The target is a CN hydrolase domain-containing protein from Pectobacterium: MIIFQPEKETLFYSKRLLHPDEMPFFKQGMQQTTVSVEGKLIVPAICYESLQPIHALEAANLGADLYVTSVAKSSNGVVRAYAHYPEIAREYDMFILMANAVGHADNFICAGQSAIWDREGKLLIQADATHEALLILDTETDKVTIIEKDLLFQS

The starting binder is a nanobody: EVQLQESGGGLVQAGGSLRLSCAASGRTSSVDSMGWFRQAPGKEREFVAEIIFGGGTTYYADSVKGRFTISRDNAKNTVYLQMNSLKPEDTAVYYCAAFRYGEVDIEYWGQGTQVTVSS

Folding the sequences together gives this model.
């Protein structure tokens, strides 16, 4: 994961918790990258590790305000995530932002539905299953906005 | 490579209880979690409950919290769904599912068992 911030050096985050099937082909990251924005702490998670309770617990122990996941989930995976992430948000008092892919991946279709949950586990905003979108959370006001790809290119 | 067999469905009056079972066979050592989904006629399949094998964490749909309990018998590779205080809206085909986590999750599904709750 590559992290960009205005007027700041680019950060790199390597996945820390690998599935056993990944270990022959990939090297584990050694350090959790965090991002601070206006006094809010953001902790990223990549795929498999976002499903591991220990990763979310470590984010909470660092004082995370926002837990941001980058995933590739089918429709059934999304339904499961929609049950899991609200509980994690409530348990650790964090916003959770899920960025899920759309379109064909390997032998399945990613079901989109990227979403944001607040600290009480309430679903604030949800993208559809098929269109690319930008989900925006204002960390000062907690307001959310969605911009879909087709609307992004309208003048 | 993983086969799932549900049992325990049937007809029950509202307020009653049922216990569903799901026996897993085949290459079960690679399974990271098991759970239950349900599908009522004319509706999309919906999540009911899941148990994560590492640590035993459980998750539930809001509509079943406090009424349903998922549990696991590791010695028998079997997962149970105890359904209490059943309502007519719980009427559905209940599917057992197993998941192997990865960059792409692998899903295994049972054939389903009918649960009918009469008013």
């Amino acid at each position: 994961m590559i992290i960009f911030q205005p007027e700041k050096e680019t950060l790199f985050y390597s996945k820390r918790l690998l599935h056993p099937d990944e270990m022959p082909f990939f090297k584990q990251g050694m350090q959790q990258t965090t991002v601070s924005v206006e006094g809010k702490l953001i902790v990223p998670a990549i795929c498999y590790e976002s499903l591991q309770p220990i990763h979310a617990l470590e984010a909470a122990n660092l004082g995370a305000d926002l837990y941001v996941t980058s995933v590739a989930k089918s429709s059934n995976g999304v339904v499961r995530a929609y049950a899991h992430y609200p509980e994690i948000a409530r348990e650790y008092d964090m916003f959770i932002l899920m960025a899920n892919a759309v379109g064909h991946a390997d032998n399945f279709i990613c079901a989109g539905q990227s979403a944001i949950w607040d600290r009480e586990g309430k679903l604030l905003i949800q993208a559809d299953a098929t269109h690319e979108a930008l989900l925006i959370l204002d960390t000062e006001t907690d307001k959310v906005t969605i911009i879909e790809k087709d609307l992004l290119f309208q003048s | 490579e993983v086969q799932l067999q549900e049992s325990g469905g049937g007809l029950v009056q509202a307020g009653g209880s049922l216990r569903l079972s799901c026996a897993a066979s085949g290459r079960t050592s690679s399974v990271d979690s098991m759970g239950w989904f349900r599908q009522a006629p004319g509706k999309e399949r919906e999540f009911v409950a899941e148990i994560i094998f590492g640590g035993g964490t459980t998750y539930y749909a809001d509509s079943v919290k406090g009424r349903f309990t998922i549990s696991r018998d590791n010695a028998k590779n079997t997962v149970y769904l105890q359904m209490n205080s059943l309502k007519p809206e719980d009427t559905a085909v209940y599917y057992c599912a197993a998941f192997r986590y990865g960059e792409v999750d692998i899903e295994y599904w049972g054939q389903g068992t009918q649960v009918t709750v009469s008013s």

Both chains are numbered sequentially, without an antibody numbering scheme. The site combines helical target residues, including Y48, R80, H84 and E87, with loop residues such as H19, K73 and F108. The binder meets it through CDR3, CDR2 and part of its framework. All structures and binding effects described here, however plausible, are computed rather than measured. Each candidate adds mutations to the baseline, the best binder up to that point.

## Candidate 1: G102S + D105E

With G102S + D105E in CDR3, the binder's predicted hold on the target tightens. D105 forms a salt bridge with target R80, while the longer glutamate bridges both R80 and K73. Position 102 goes from grazing target Y48 to grazing H19, D21, E22 and C47. The added bridge is a plausible cause, though the mutations are not separated. Both enter the baseline.

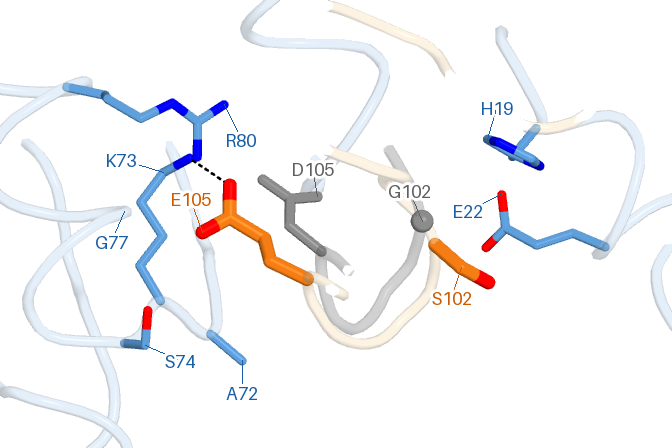
G102S + D105E near target H19, E22, K73 and R80, with old side chains gray, new ones orange and target residues blue. Each close-up shows one of several predicted models, with close polar atoms joined by dashes; only those that persist from model to model count as bonds in the text.

## Candidate 2: F99D

For predicted binding, F99D is highly detrimental. In CDR3, F99 lies against target R80, and with aspartate no reliable pose emerges. The arginine may need a broad surface beside it more than another negative charge.

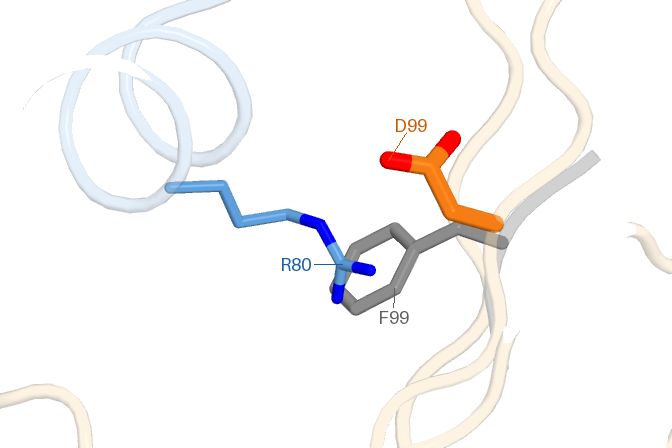
F99D beside target R80.

## Candidate 3: E50G + F99E

Once E50G + F99E is in the sequence, predicted affinity is much lower. The ring against target R80 is gone, as is the CDR2 carboxylate that pairs with R80 and hydrogen-bonds to H84. Either loss could explain why the model finds no convincing complex.

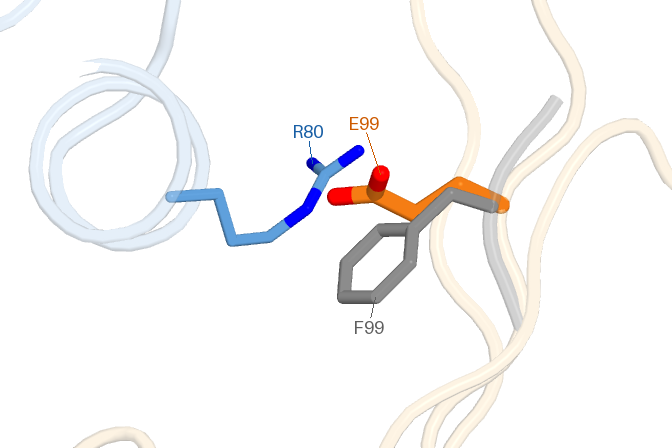
F99E beside target R80, with the variant laid onto the earlier pose.

## Candidate 4: F99M + Y101N

The F99M + Y101N candidate is predicted to bind more weakly than the baseline. Methionine still rests on target R80. In place of the CDR3 tyrosine, asparagine keeps the contact with target L51 and the hydrogen bond to R80, but loses packing on Y48 and R80 and a backbone hydrogen bond to H19. Small gains at target H19 and G77 apparently do not compensate.

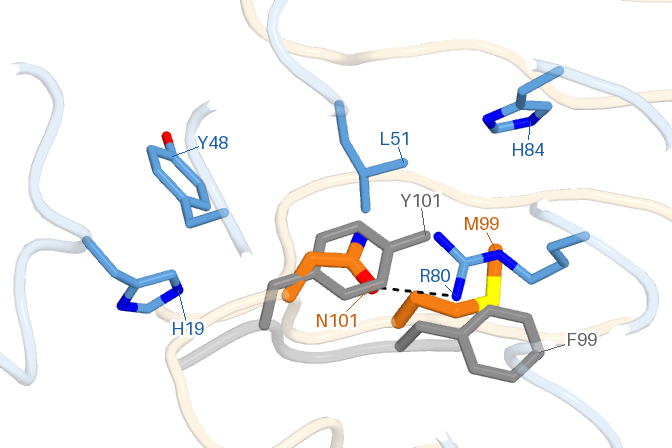
F99M + Y101N among target H19, Y48, L51 and R80.

## Candidate 5: E50Q + E105W

Following E50Q + E105W, modelled binding is greatly reduced. Both glutamates pair with target R80, and E105 also with K73. Neither replacement is charged, and tryptophan adds bulk, which may be why no dependable pose is found.

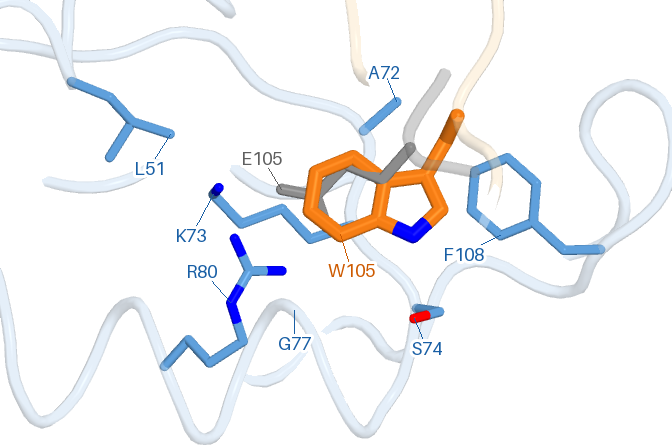
E105W near target K73 and R80, with the variant laid onto the earlier pose.

## Candidate 6: Y101L + V104M

Adding Y101L + V104M is expected to make binding tighter. Leucine keeps the packing on target Y48 but gives up the tyrosine's contacts with H19, L51 and R80. Further along CDR3, valine touches target D106 and F108, whereas methionine touches A105 and F108. A longer nonpolar side chain may fit this loop better, though the pair shares the credit. Both are carried forward.

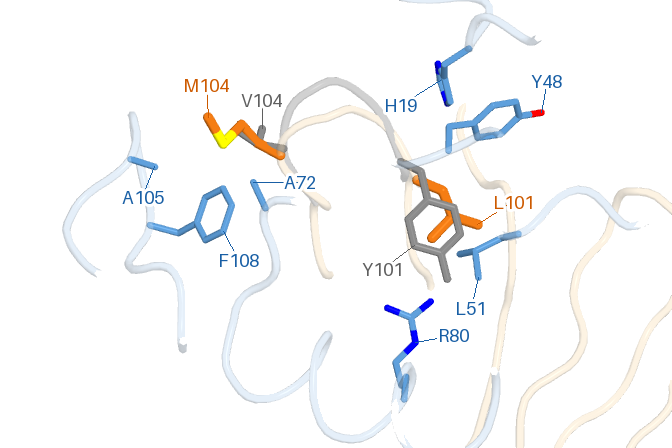
Y101L + V104M near target Y48, L51, A105 and F108.

## Candidate 7: Y59W + E107F

With Y59W + E107F, the predicted hold loosens sharply, and the binder has no trustworthy pose. In CDR2, Y59 lies along target A83, H84 and E87, where tryptophan may be too large. In CDR3, phenylalanine cannot reproduce the hydrogen bonds from E107 to target S74 and N76.

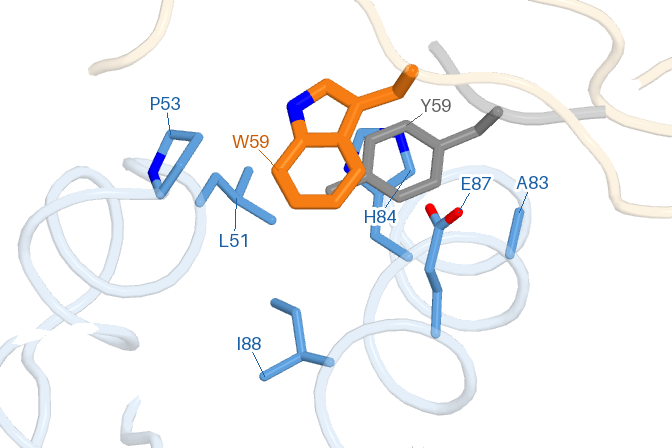
Y59W near target A83, H84 and E87.

## Candidate 8: I52M

As far as predicted binding goes, I52M is beneficial. This CDR2 isoleucine only brushes target H84, and methionine makes no persistent contact, although binder S102 now settles against target H19. The contacts do not clearly explain the gain, which may be indirect. M52 joins the baseline.

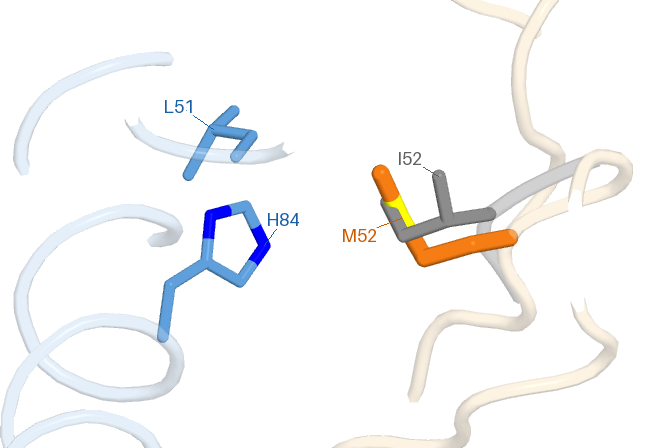
I52M near target L51 and H84.

## Candidate 9: Y59L + S102H

Once Y59L + S102H is present, computed affinity is much lower. Leucine retains only target H84 of the tyrosine's three partners, losing A83 and E87. Histidine extends the contact at 102 from target H19 to D21 and E22, and binder T57 meets target P53. Poorer coverage of the helix may outweigh these additions, or histidine may itself fit badly.

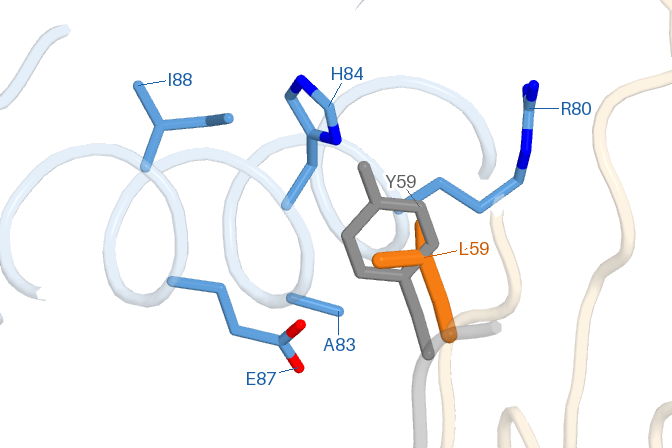
Y59L near target A83, H84 and E87.

## Candidate 10: L101N

The L101N candidate is predicted to bind about as strongly as the baseline. It trades packing on target Y48 for a hydrogen bond to R80, and binder S33 gains another to R80. The exchange seems even, which hints that F99M is the costlier mutation in candidate 4, albeit on a different baseline. Leucine stays.

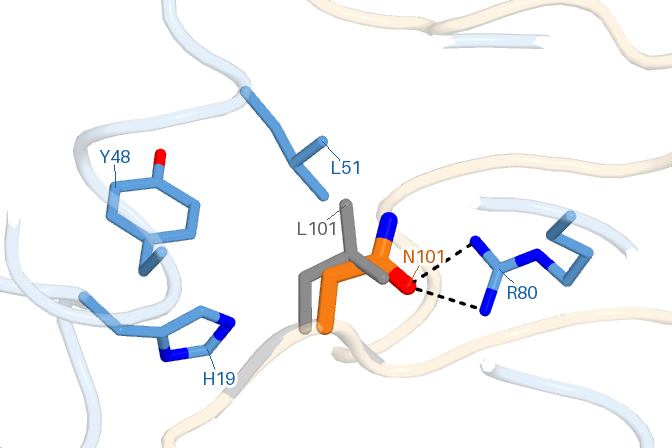
L101N near target Y48 and R80.

## Candidate 11: T57G + F99R

Following T57G + F99R, predicted binding is severely reduced, with no credible pose. In CDR2, T57 hardly reaches target P53. The likelier culprit is therefore F99R, which replaces the ring beside target R80 with a like charge, although glycine could also loosen CDR2.

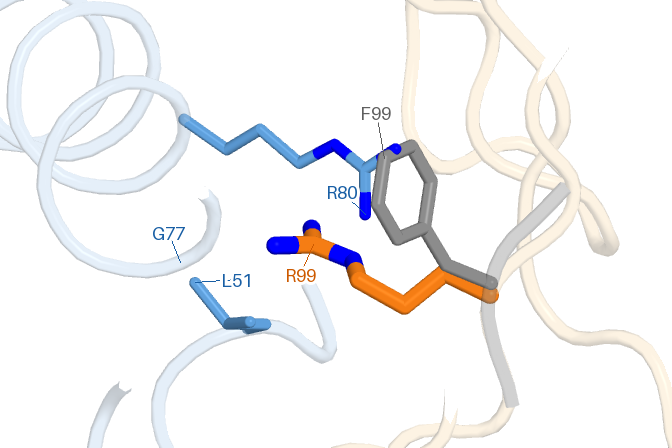
F99R near target L51, G77 and R80.

## Candidate 12: F99L + L101V

Adding F99L + L101V is expected to make binding far weaker. Leucine still touches target R80, while valine keeps Y48 and adds L51 and a backbone hydrogen bond to H19. However, binder F47 and E105 lose their interactions with R80, and binder E107 pairs with it instead. This rearrangement suggests that the ring at 99 helps organize the arginine's partners.

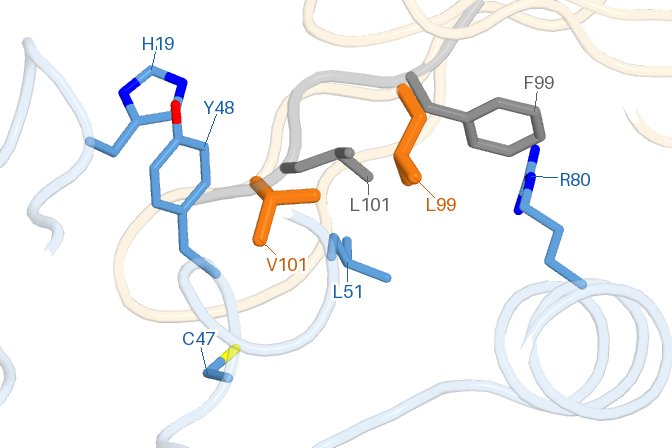
F99L + L101V among target H19, Y48, L51 and R80.

## Candidate 13: F99D

With F99D on the present baseline, the modelled hold again loosens drastically. The packing against target R80 is removed and no reliable pose remains, so the intervening mutations do not appear to make the ring dispensable.

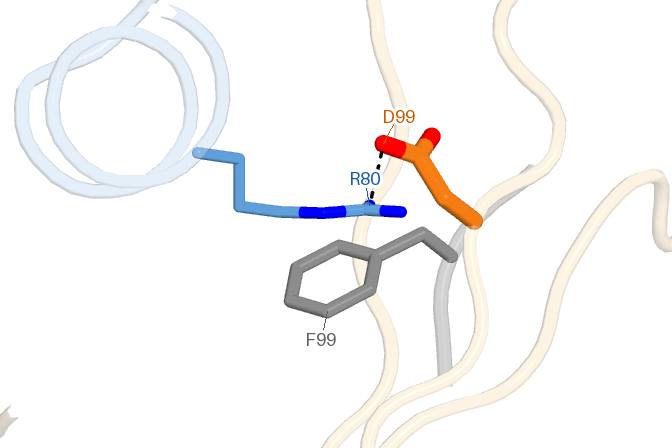
F99D next to target R80.

## Candidate 14: M104V + E105D

For predicted binding, the double reversion M104V + E105D is strongly detrimental. Valine keeps target F108 but loses A105 and D106, and binder S102 leaves target H19. Aspartate here bridges both K73 and R80, just as glutamate does. Lost packing is thus the more visible explanation, though bridge geometry may also matter.

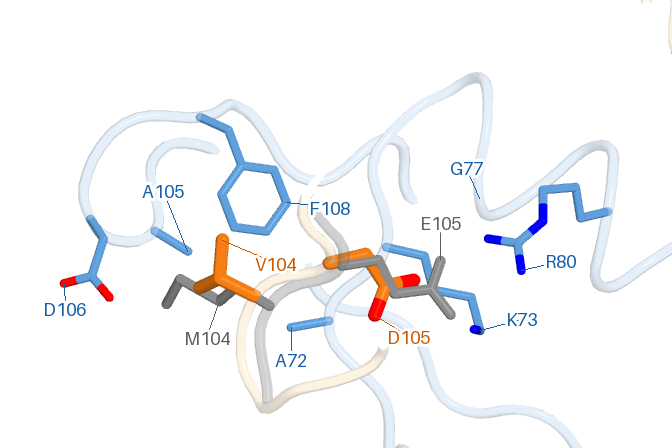
M104V + E105D near target K73, R80, A105, D106 and F108.

## Candidate 15: T57Y + F99V

Once T57Y + F99V is introduced, expected affinity is far lower. Tyrosine turns a glancing contact with target P53 into packing, and valine still meets R80. Elsewhere, contacts form with target L51 and K73, but binder E103 loses its salt bridge to target K15. A small branched side chain is probably a poor substitute for the ring at 99.

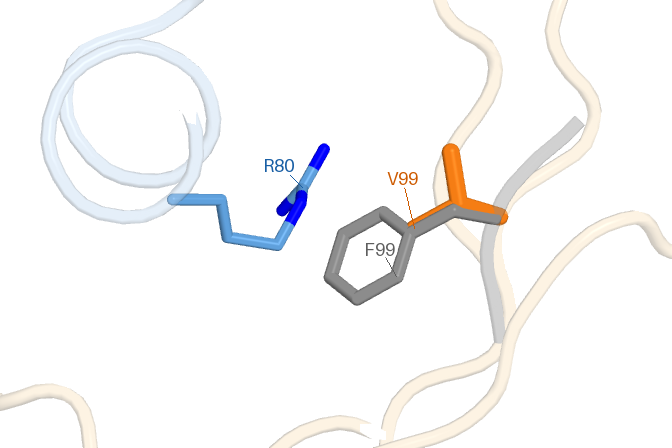
F99V beside target R80, with the old binder laid onto the new pose.

## Candidate 16: S102T + E103D

The S102T + E103D candidate is predicted to bind more strongly than the baseline. Threonine adds target D21 to the serine's contact with H19. Aspartate, like glutamate, pairs with target K15, rests on C47 and sits near the like charge of E22. Threonine's extra packing may be responsible, but neither mutation is tested alone. Both are kept.

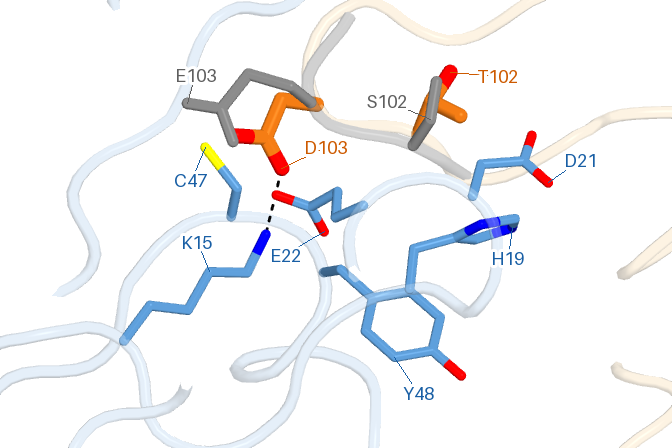
S102T + E103D among target K15, H19, D21, E22 and C47.

## What the target favors

The best design carries I52M + Y101L + G102T + E103D + V104M + D105E and is predicted to bind far better than the starting nanobody: EVQLQESGGGLVQAGGSLRLSCAASGRTSSVDSMGWFRQAPGKEREFVAEIMFGGGTTYYADSVKGRFTISRDNAKNTVYLQMNSLKPEDTAVYYCAAFRLTDMEIEYWGQGTQVTVSS

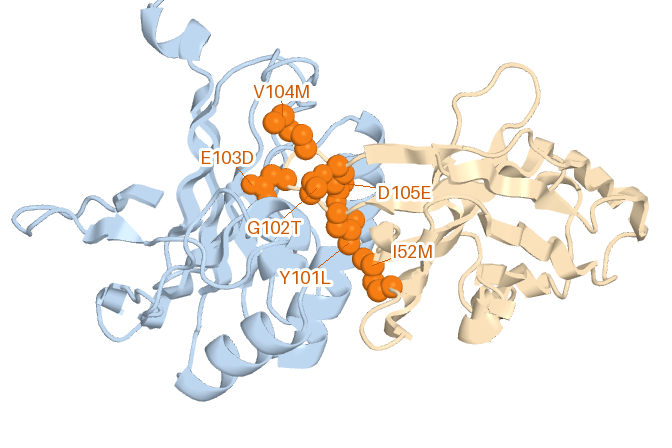
The whole final complex, with the target pale blue, the binder pale orange and side chains that differ from the start as orange spheres.

This confidently modelled interface centers on target R80. The predictions favor surrounding it with aromatic rings, binder F37, F47 and F99, and with carboxylates, binder E50 and E105, which also reach target H84 and K73 respectively. Every candidate that replaces F99 fares worse, although only aspartate is tested alone.

Around this center, the predictions favor tyrosine at binder 59 along the target helix and methionine at 104 against target A105 and F108. Methionine is also preferred at 52, where it contacts target H84 in the final model. Position 101 accepts leucine or asparagine, and small hydroxyl-bearing residues appear to suit 102, beside target H19. Binder K65, R100 and D103 pair with target E87, D21 and K15 respectively, while binder E107 hydrogen-bonds to target S74 and N76.

The predictions argue most clearly against a charged residue at 99. From paired mutations, they also caution against aliphatic residues there, against removing the acids at 50, 105 or 107, and against replacing Y59. New contacts at the periphery do not appear to repay a disturbance around target R80.